Client: The target is an actinomycete glyoxalase/bleomycin resistance protein/dioxygenase: MNAPTTTRPGAWPTLSYRDAEAAVRYLTEVVGFTESVVHPGGPDRPIAHAELLWPDGGGIMFGSEPTEPRWSGSAGGPGTGTAYLSTDDVAGVAARVAAAGWTVLRELAETDYGSREFAFLDPEGNAWSVGSYPGAQGG

The starting antibody Fv is: VH: QVQLVQSGAEVKKPGASVKVSCKAFGYTFTEFYLHWVRQAPGQGLEWVGWIKPKSGRTNYAQKFQGRVTMTRDTSISTAYMELSRLRSDDTAVYYCAREGGNFFGLAIWGQGTMVTVSS VL: DIQMTQSPSSVSASVGDRVTIACRASESVGKYFNWYQQRPGKAPQLLIYAADNLQSGVPSRFSGSGSGTDFTLTINSLQPEDFATYYCQQNMSSNSTFGGGTKLEIK

Computed backbone of the complex, before any changes:
């Protein structure tokens, strides 16, 4: 752990995917994460652990859903997670989500507080909000 | 200009292995996933697997798990597919194909490599 | 694996006809769906990507439609060079799959 004055994020959503190999691909190519760590589970096994970084800071962790869900990093299983992503390129994410044919929960619009935002479901039903509001800047 | 050039035809006995090469030209080899697809005589296309050349990470169709190995050499922009314990029903043309830049379509195809397995 | 069921398996048609080829995925693939054309003795060529986008160089008489599970390819004025076999493909899941193909024969 670095000193408390750094901006290195200490909170990482953990998600679960039935097809984690596909998730690494579409979370990077459609949503805009960058790949950091991908550990395979074994010769015939899907991903044991993945870490994807968000360009504006932070990241997520996930792996393939285990046979016994109570041992996974996500107690709710695939499709139960939600997160907010801050970016200056909300329109770019929205265009890629539309091109991929994913479900849009809220259309791209400007909020009363000046944030451009939209929300969508990824292919396994995890929900994402994307907005230009960067969060309160404490750090 | 962008193209994939594959190694020449192979004739093998049952039980042997074959290694097909696919050399990329005209683009940055590490930027795009490369797929292998085969086609037996008179039959349709069958997906074998893909490799991500930058990392070497692979994914194979269940039918080929344990018999196929996909590798690459980024210094010469070349991908390889090795299929072991060959049987007569592995006789096919084997294609390498690259995904397109903005979408998951296989936009660039090699010319194919005929692999014949016969006693 | 996601099963891709393509129909019909073959069709005979005349120059100038409109031809429609269907493909159904066993589960949703969104728009991660492509069409390929393969002429006899040649490698396949990408025709339509992301369900409904024409690949560069493809004539406008070709069109694709669909999202999720049901997809179609339409050729609106069949030409002699369209004699070929057509394949659908999903690339949504980590294990991609192809349909069984539709052979288009020109009368």
């Amino acid at each position: 752990m670095n000193a408390p004055t750094t901006t290195r994020p200490g909170a990482w959503p953990t998600l679960s995917y039935r097809d984690a190999e596909a998730a690494v691909r579409y979370l990077t190519e459609v949503v805009g994460f960058t790949e950091s760590v991908v550990h395979p589970g074994g010769p015939d096994r899907p991903i044991a652990h993945a870490e994807l970084l968000w360009p504006d800071g932070g990241g997520i962790m996930f792996g393939s859903e285990p046979t016994e869900p109570r041992w996974s990093g996500s107690a709710g299983g695939p499709g139960t997670g939600t997160a907010y992503l801050s970016t200056d390129d909300v329109a770019g994410v929205a265009a890629r989500v539309a091109a991929a044919g994913w479900t849009v929960l809220r259309e791209l619009a400007e909020t009363d507080y000046g944030s451009r935002e939209f929300a969508f479901l990824d292919p396994e039903g995890n929900a994402w909000s994307v907005g230009s509001y960067p969060g309160a800047q404490g750090g | 200009q962008v193209q994939l050039v594959q190694s020449g035809a192979e004739v093998k006995k049952p039980g042997a292995s074959v290694k097909v090469s696919c050399k990329a030209f005209g683009y940055t080899f590490t930027e795009f996933y490369l797929h292998w697809v085969r086609q037996a005589p008179g039959q349709g296309l069958e997906w074998v697997g893909w490799i991500k050349p930058k990392s070497g990470r692979t994914n194979y169709a269940q039918k080929f798990q344990g018999r196929v190995t996909m590798t690459r050499d980024t210094s010469i922009s070349t991908a390889y597919m090795e299929l072991s314990r060959l049987r007569s029903d592995d006789t096919a043309v084997y294609y390498c194909a690259r995904e397109g830049g903005n979408f998951f379509g296989l936009a660039i195809w090699g010319q194919g490599t005929m692999v014949t397995v016969s006693s | 694996d996601i099963q891709m069921t393509q129909s019909p398996s073959s069709v005979s048609a005349s120059v100038g006809d409109r031809v429609t080829i269907a493909c159904r995925a066993s589960e949703s693939v969104g728009k991660y769906f492509n069409w390929y054309q393969q002429r006899p003795g040649k490698a396949p060529q990408l025709l339509i990507y992301a369900a409904d986008n024409l690949q560069s160089g493809v004539p406008s008489r070709f069109s694709g439609s669909g999202s999720g599970t049901d997809f179609t390819l339409t050729i609106n004025s069949l030409q002699p060079e369209d004699f070929a076999t057509y394949y659908c493909q999903q690339n949504m899941s980590s294990n991609s799959t192809f349909g069984g193909g539709t052979k288009l024969e020109i009368k």

Where do they meet?

Consultant: Numbering each chain sequentially, the heavy-chain loops meet a charged patch around target Arg25, Glu29 and Glu35. The light-chain loops cover target Tyr26, Ala100, Trp102 and Pro123 and reach target Asp19. All structures and binding effects here are computed, not measured, and reflect how a structure prediction model judges the interface.

Client: Is heavy-chain R57E predicted to cost us any binding?

Consultant: Yes, predicted binding falls sharply. In CDR-H2, Arg57 forms a salt bridge with target Glu35 and rests against target Val38. Glutamate probably repels that acidic partner, though the variant cannot be placed reliably. The start remains our baseline.

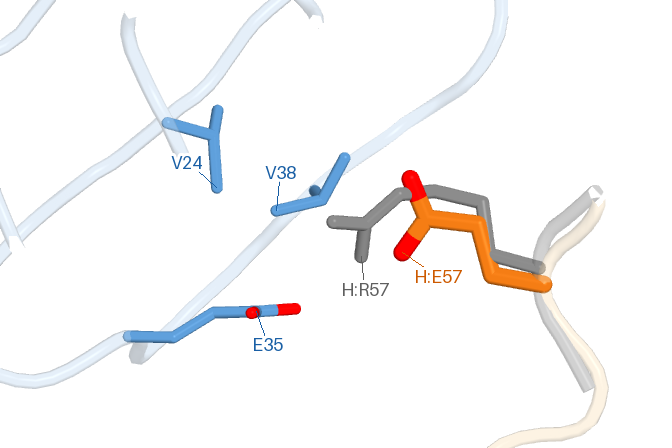
Heavy-chain R57E is overlaid on the earlier pose, with the old side chain gray, the new one orange, and target Val24, Glu35 and Val38 blue. Throughout, dashed lines are the polar contacts of just the one model drawn; the text counts only contacts that most of the models share.

Client: How does heavy-chain Y33W with light-chain K31Y change modelled affinity?

Consultant: It is expected to drop steeply. Heavy-chain Tyr33 lies against target Arg25, while light-chain Lys31 touches target Ala100 and Gly101, with a backbone hydrogen bond to the former. Larger rings may not fit, but no dependable pose emerges, and either edit could be responsible.

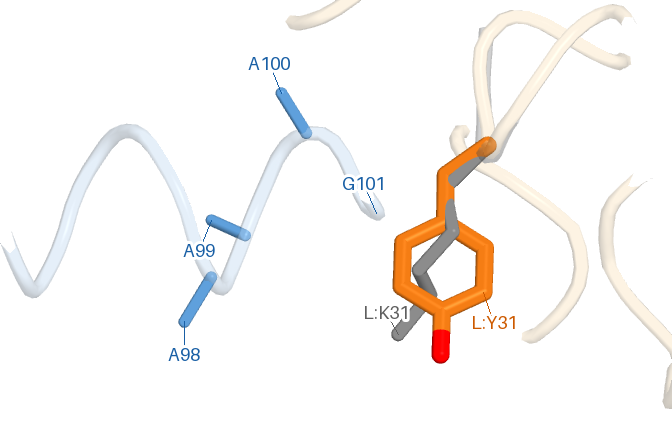
Light-chain K31Y is shown with target Ala98, Ala99, Ala100 and Gly101.

Client: True or false: heavy-chain N59T with light-chain S94G is predicted to bind about as well as the baseline.

Consultant: False; predicted binding is far worse. Light-chain Ser94 in CDR-L3 hydrogen-bonds to target Asp19, while heavy-chain Asn59 only grazes target Glu21. Glycine removes a hydroxyl and may loosen the loop, but the pose is uncertain and neither edit is isolated.

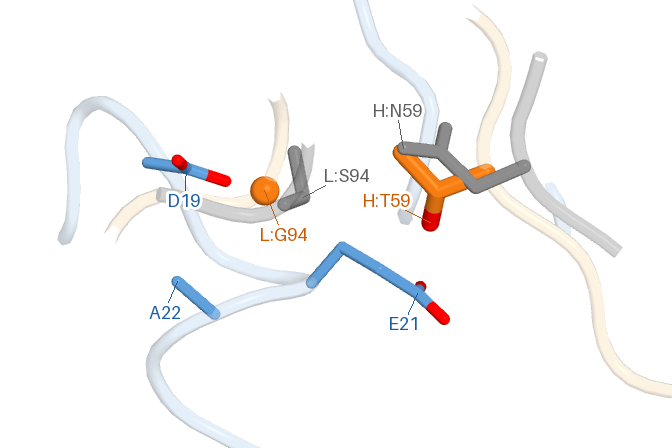
Light-chain S94G and heavy-chain N59T appear with target Asp19, Glu21 and Ala22.

Client: Do heavy-chain R57N and F104R cost us anything?

Consultant: Yes, much of the predicted binding, leaving no trustworthy pose. Asparagine cannot keep the salt bridge to target Glu35. In CDR-H3, Phe104 lies against target Arg25 and Glu29, where arginine might be repelled by the former. Both edits could contribute.

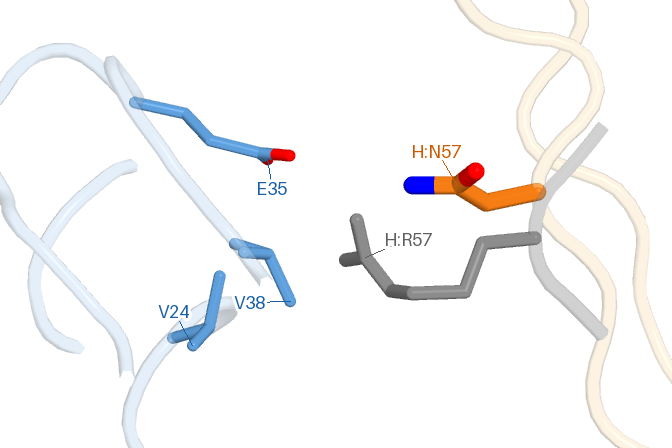
Heavy-chain R57N is shown with target Val24, Glu35 and Val38.

Client: How does heavy-chain N102K with light-chain Q55A affect the prediction?

Consultant: Predicted affinity rises, and both edits enter the baseline. Neither position, in CDR-H3 and CDR-L2 respectively, touches the target consistently before or after, so contacts do not explain the gain.

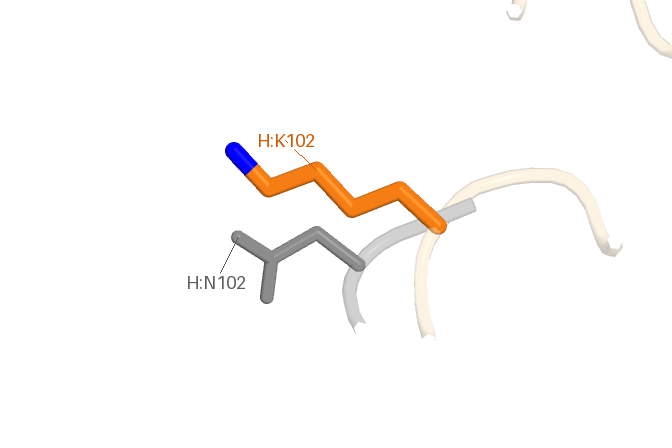
Heavy-chain N102K is shown with no target residue close enough to draw.

Client: Light-chain M92L and the baseline have about equal modelled affinity. True or false?

Consultant: False; the variant is predicted to bind better and becomes the baseline. Both side chains reach from CDR-L3 to target Tyr26 and Pro123. Branched, less flexible leucine may fit those rings more snugly.

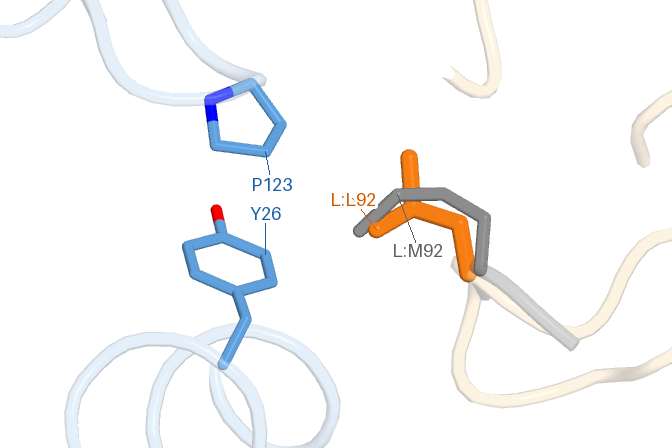
Light-chain M92L appears beside target Tyr26 and Pro123.

Client: Is there a cost to heavy-chain K52N with R57K?

Consultant: Yes, a large predicted loss of binding. In this baseline, both CDR-H2 residues form salt bridges with target Glu35, and Arg57 also pairs with target Glu21 and touches target Val38. Afterwards, heavy-chain Asn52 has no stable partner and Lys57 keeps only the bridge to target Glu21. Leaving target Glu35 unpaired is the likely problem.

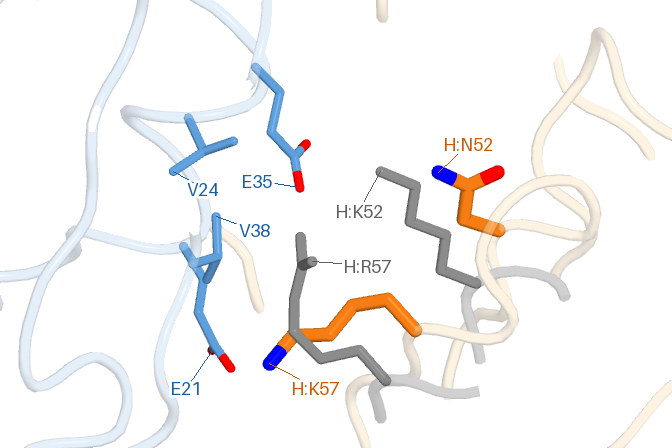
Heavy-chain K52N and R57K appear with target Glu21, Val24, Glu35 and Val38.

Client: What do heavy-chain K54E and light-chain Y32F do to computed affinity?

Consultant: They are predicted to raise it, so both are carried forward. In CDR-L1, Tyr32 touches target Ala100 and Trp102; phenylalanine adds target Tyr26 and Val30. Shedding the hydroxyl may suit this hydrophobic patch. Heavy-chain position 54 has no lasting contact either way, though its charge reversal could contribute.

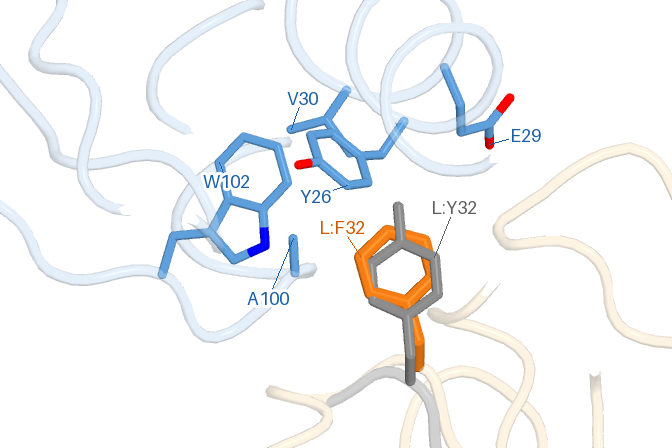
Light-chain Y32F is shown with target Tyr26, Val30, Ala100 and Trp102.

Client: True or false: heavy-chain F103L roughly matches the baseline.

Consultant: True for predicted binding, so the baseline stays. In CDR-H3, Phe103 covers target Val30, Ala99 and Ala100 and makes a backbone hydrogen bond to target Glu29. Leucine keeps only target Ala100, and light-chain Phe32 loses target Val30. These losses seem tolerable.

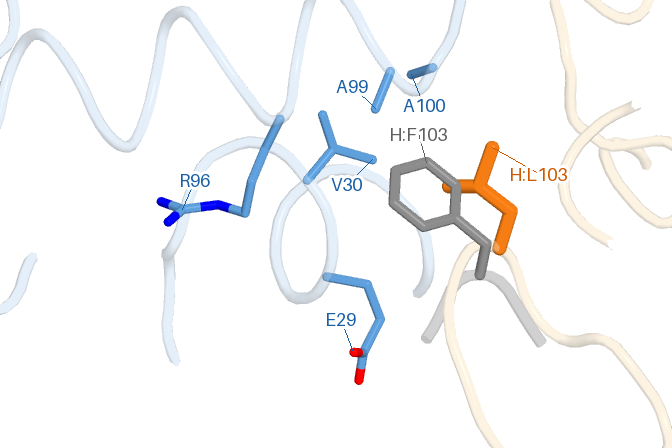
Heavy-chain F103L appears with target Glu29, Val30, Ala99 and Ala100.

Client: Does pairing heavy-chain F103L with light-chain N95P cost anything?

Consultant: Yes, modelled binding weakens. The leucine again touches only target Ala100, which was tolerated last round, so suspicion falls on proline. Light-chain position 95 has no steady partner either way, but neighbouring Ser94 loses a hydrogen bond to target Asp19, suggesting that proline reshapes CDR-L3.

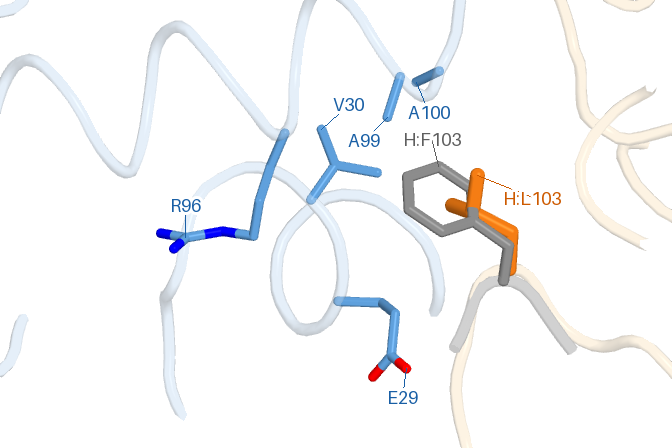
Heavy-chain F103L is drawn near target Val30, Arg96, Ala99 and Ala100.

Client: How does heavy-chain F104Y change predicted affinity?

Consultant: It is expected to stay about level, so we keep phenylalanine. Tyrosine gives up the contacts with target Arg25 and Glu29. Heavy-chain Phe103 also loses target Ala100, and light-chain Phe32 loses target Tyr26. Heavy-chain Lys102 now touches target Glu29, perhaps compensating, although heavy-chain Glu99 brings a like charge near that same residue.

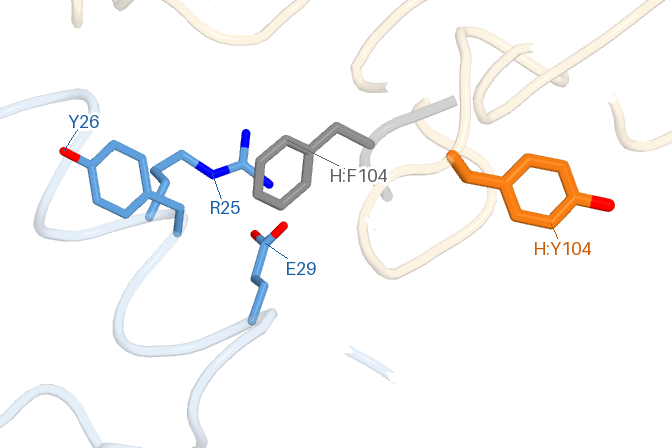
Heavy-chain F104Y is shown with target Arg25, Tyr26 and Glu29.

Client: Suppose I claim heavy-chain Y33K with F103H ties the baseline. True or false?

Consultant: False; it is predicted to bind worse. Lysine replaces a ring resting on target Arg25 with a like charge. Histidine loses the hydrophobic contacts of phenylalanine and merely brushes target Arg25 and Glu29. Either could explain the drop.

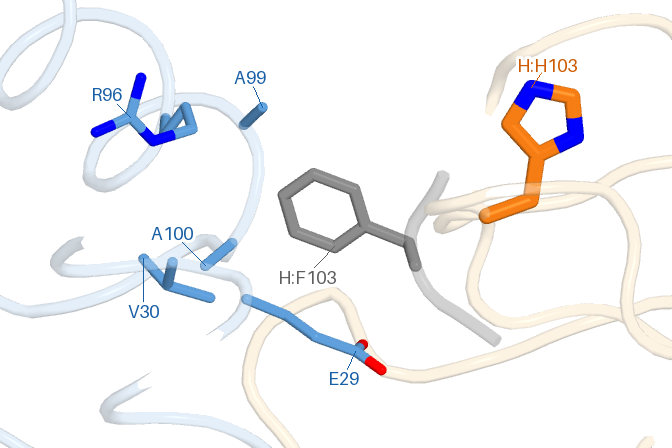
Heavy-chain F103H appears with target Glu29, Val30, Ala99 and Ala100.

Client: Do we give up anything with heavy-chain Y33Q and R57Y?

Consultant: Yes, computed binding declines. Glutamine hydrogen-bonds to target Arg25 in place of ring packing. The new tyrosine touches target Val38 and Pro40 and hydrogen-bonds to target Glu21 and the backbone of target Pro46. These additions apparently cannot replace the lost salt bridges and ring contact.

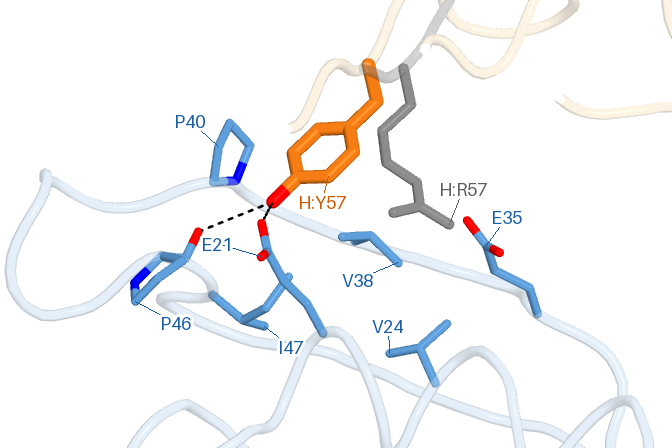
Heavy-chain R57Y is shown with target Glu21, Glu35, Val38, Pro40 and Pro46.

Client: What happens to modelled affinity with heavy-chain F32H and F103L?

Consultant: Little change is predicted, and neither edit is kept. Heavy-chain position 32, in CDR-H1, makes no persistent contact with either side chain. The leucine again keeps only target Ala100, and light-chain Phe32 again loses target Val30.

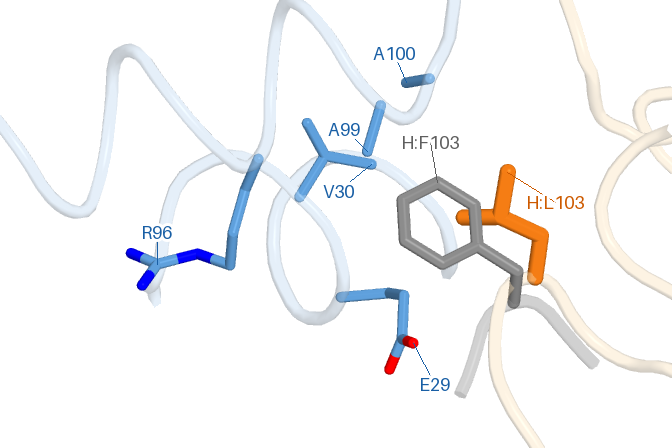
Heavy-chain F103L is shown beside target Glu29, Val30, Ala99 and Ala100.

Client: Heavy-chain N59L and the baseline are predicted to bind about equally. True or false?

Consultant: True, they are modelled as about equal, and asparagine stays. Both side chains rest against target Glu21 from CDR-H2, so this contact seems not to need the amide.

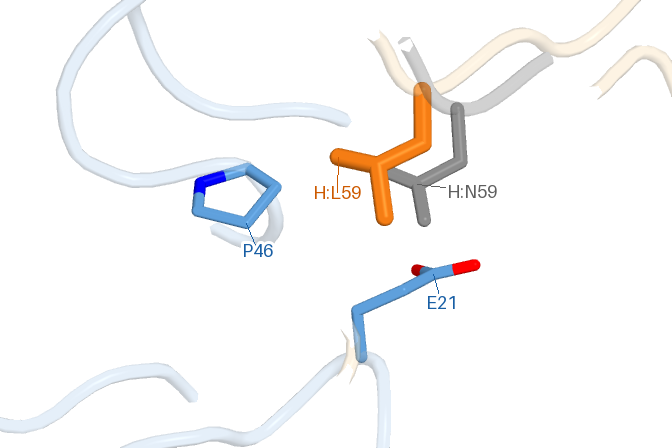
Heavy-chain N59L appears with target Glu21 and Pro46.

Client: Does heavy-chain F103W with light-chain K31F carry a cost?

Consultant: Yes, predicted binding is far weaker. Tryptophan keeps the hydrophobic contacts and adds target Arg96, but loses the backbone hydrogen bond to target Glu29. Light-chain Phe31 preserves lysine's contacts with target Ala99, Ala100 and Gly101. Heavy-chain F103L loses that same bond harmlessly, so the contacts leave this unexplained; added bulk or the missing charge may matter.

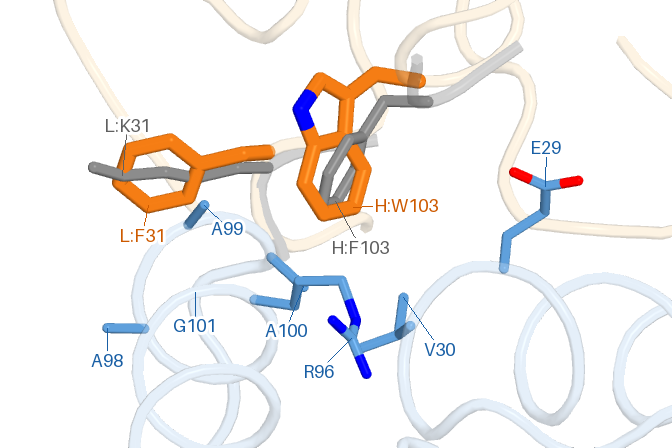
Heavy-chain F103W and light-chain K31F appear with target Glu29, Val30, Arg96, Ala100 and Gly101.

Client: How does heavy-chain Y33F change computed affinity?

Consultant: It is predicted to hold about level, so the baseline stands. Either ring lies against target Arg25 from CDR-H1, suggesting the hydroxyl is dispensable.

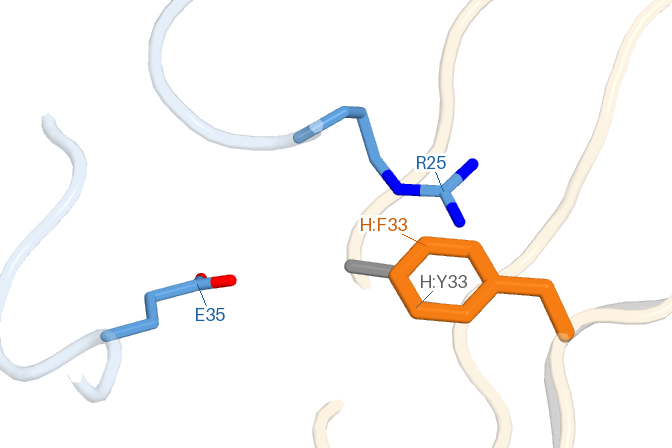
Heavy-chain Y33F is shown with target Arg25 and Glu35.

Client: Which design ranks highest overall?

Consultant: The one carrying heavy-chain K54E and N102K with light-chain Y32F, Q55A and M92L. It is predicted to bind far better than the start, with a confidently modelled interface: VH: QVQLVQSGAEVKKPGASVKVSCKAFGYTFTEFYLHWVRQAPGQGLEWVGWIKPESGRTNYAQKFQGRVTMTRDTSISTAYMELSRLRSDDTAVYYCAREGGKFFGLAIWGQGTMVTVSS VL: DIQMTQSPSSVSASVGDRVTIACRASESVGKFFNWYQQRPGKAPQLLIYAADNLASGVPSRFSGSGSGTDFTLTINSLQPEDFATYYCQQNLSSNSTFGGGTKLEIK

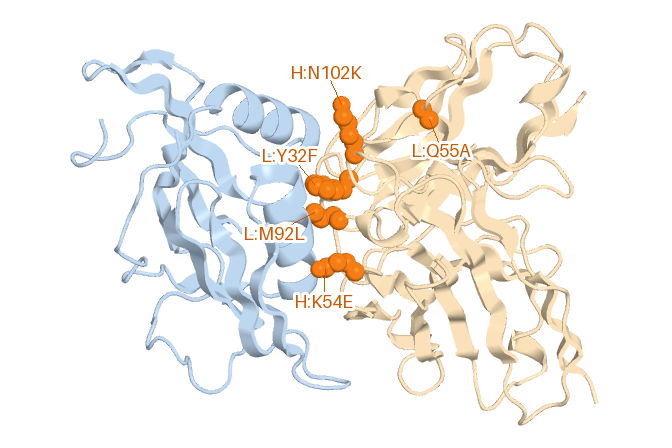
The final complex shows the target pale blue, the binder pale orange, and side chains differing from the start as orange spheres.

Client: What does this target want from a binder?

Consultant: The predictions favor positive charge facing target Glu21 and Glu35, supplied by heavy-chain Arg57 and Lys52. At target Arg25, they favor tyrosine or phenylalanine at heavy-chain position 33, alongside the salt bridge from heavy-chain Glu99 and either ring at heavy-chain position 104.

The hydrophobic patch around target Tyr26, Val30, Ala100, Trp102 and Pro123 appears to suit light-chain Phe32 and Leu92, with phenylalanine or leucine at heavy-chain position 103. Light-chain Lys31 and Ser94 supply hydrogen bonds to target Ala100 and Asp19, respectively.

Above all, the predictions argue against an acid at heavy-chain position 57. With less certainty, since these edits come in pairs, they disfavor other replacements of heavy-chain Arg57 or Lys52, tryptophan or the polar replacements tried at heavy-chain positions 33 and 103, aromatics at light-chain position 31, and glycine or proline at light-chain positions 94 and 95, respectively.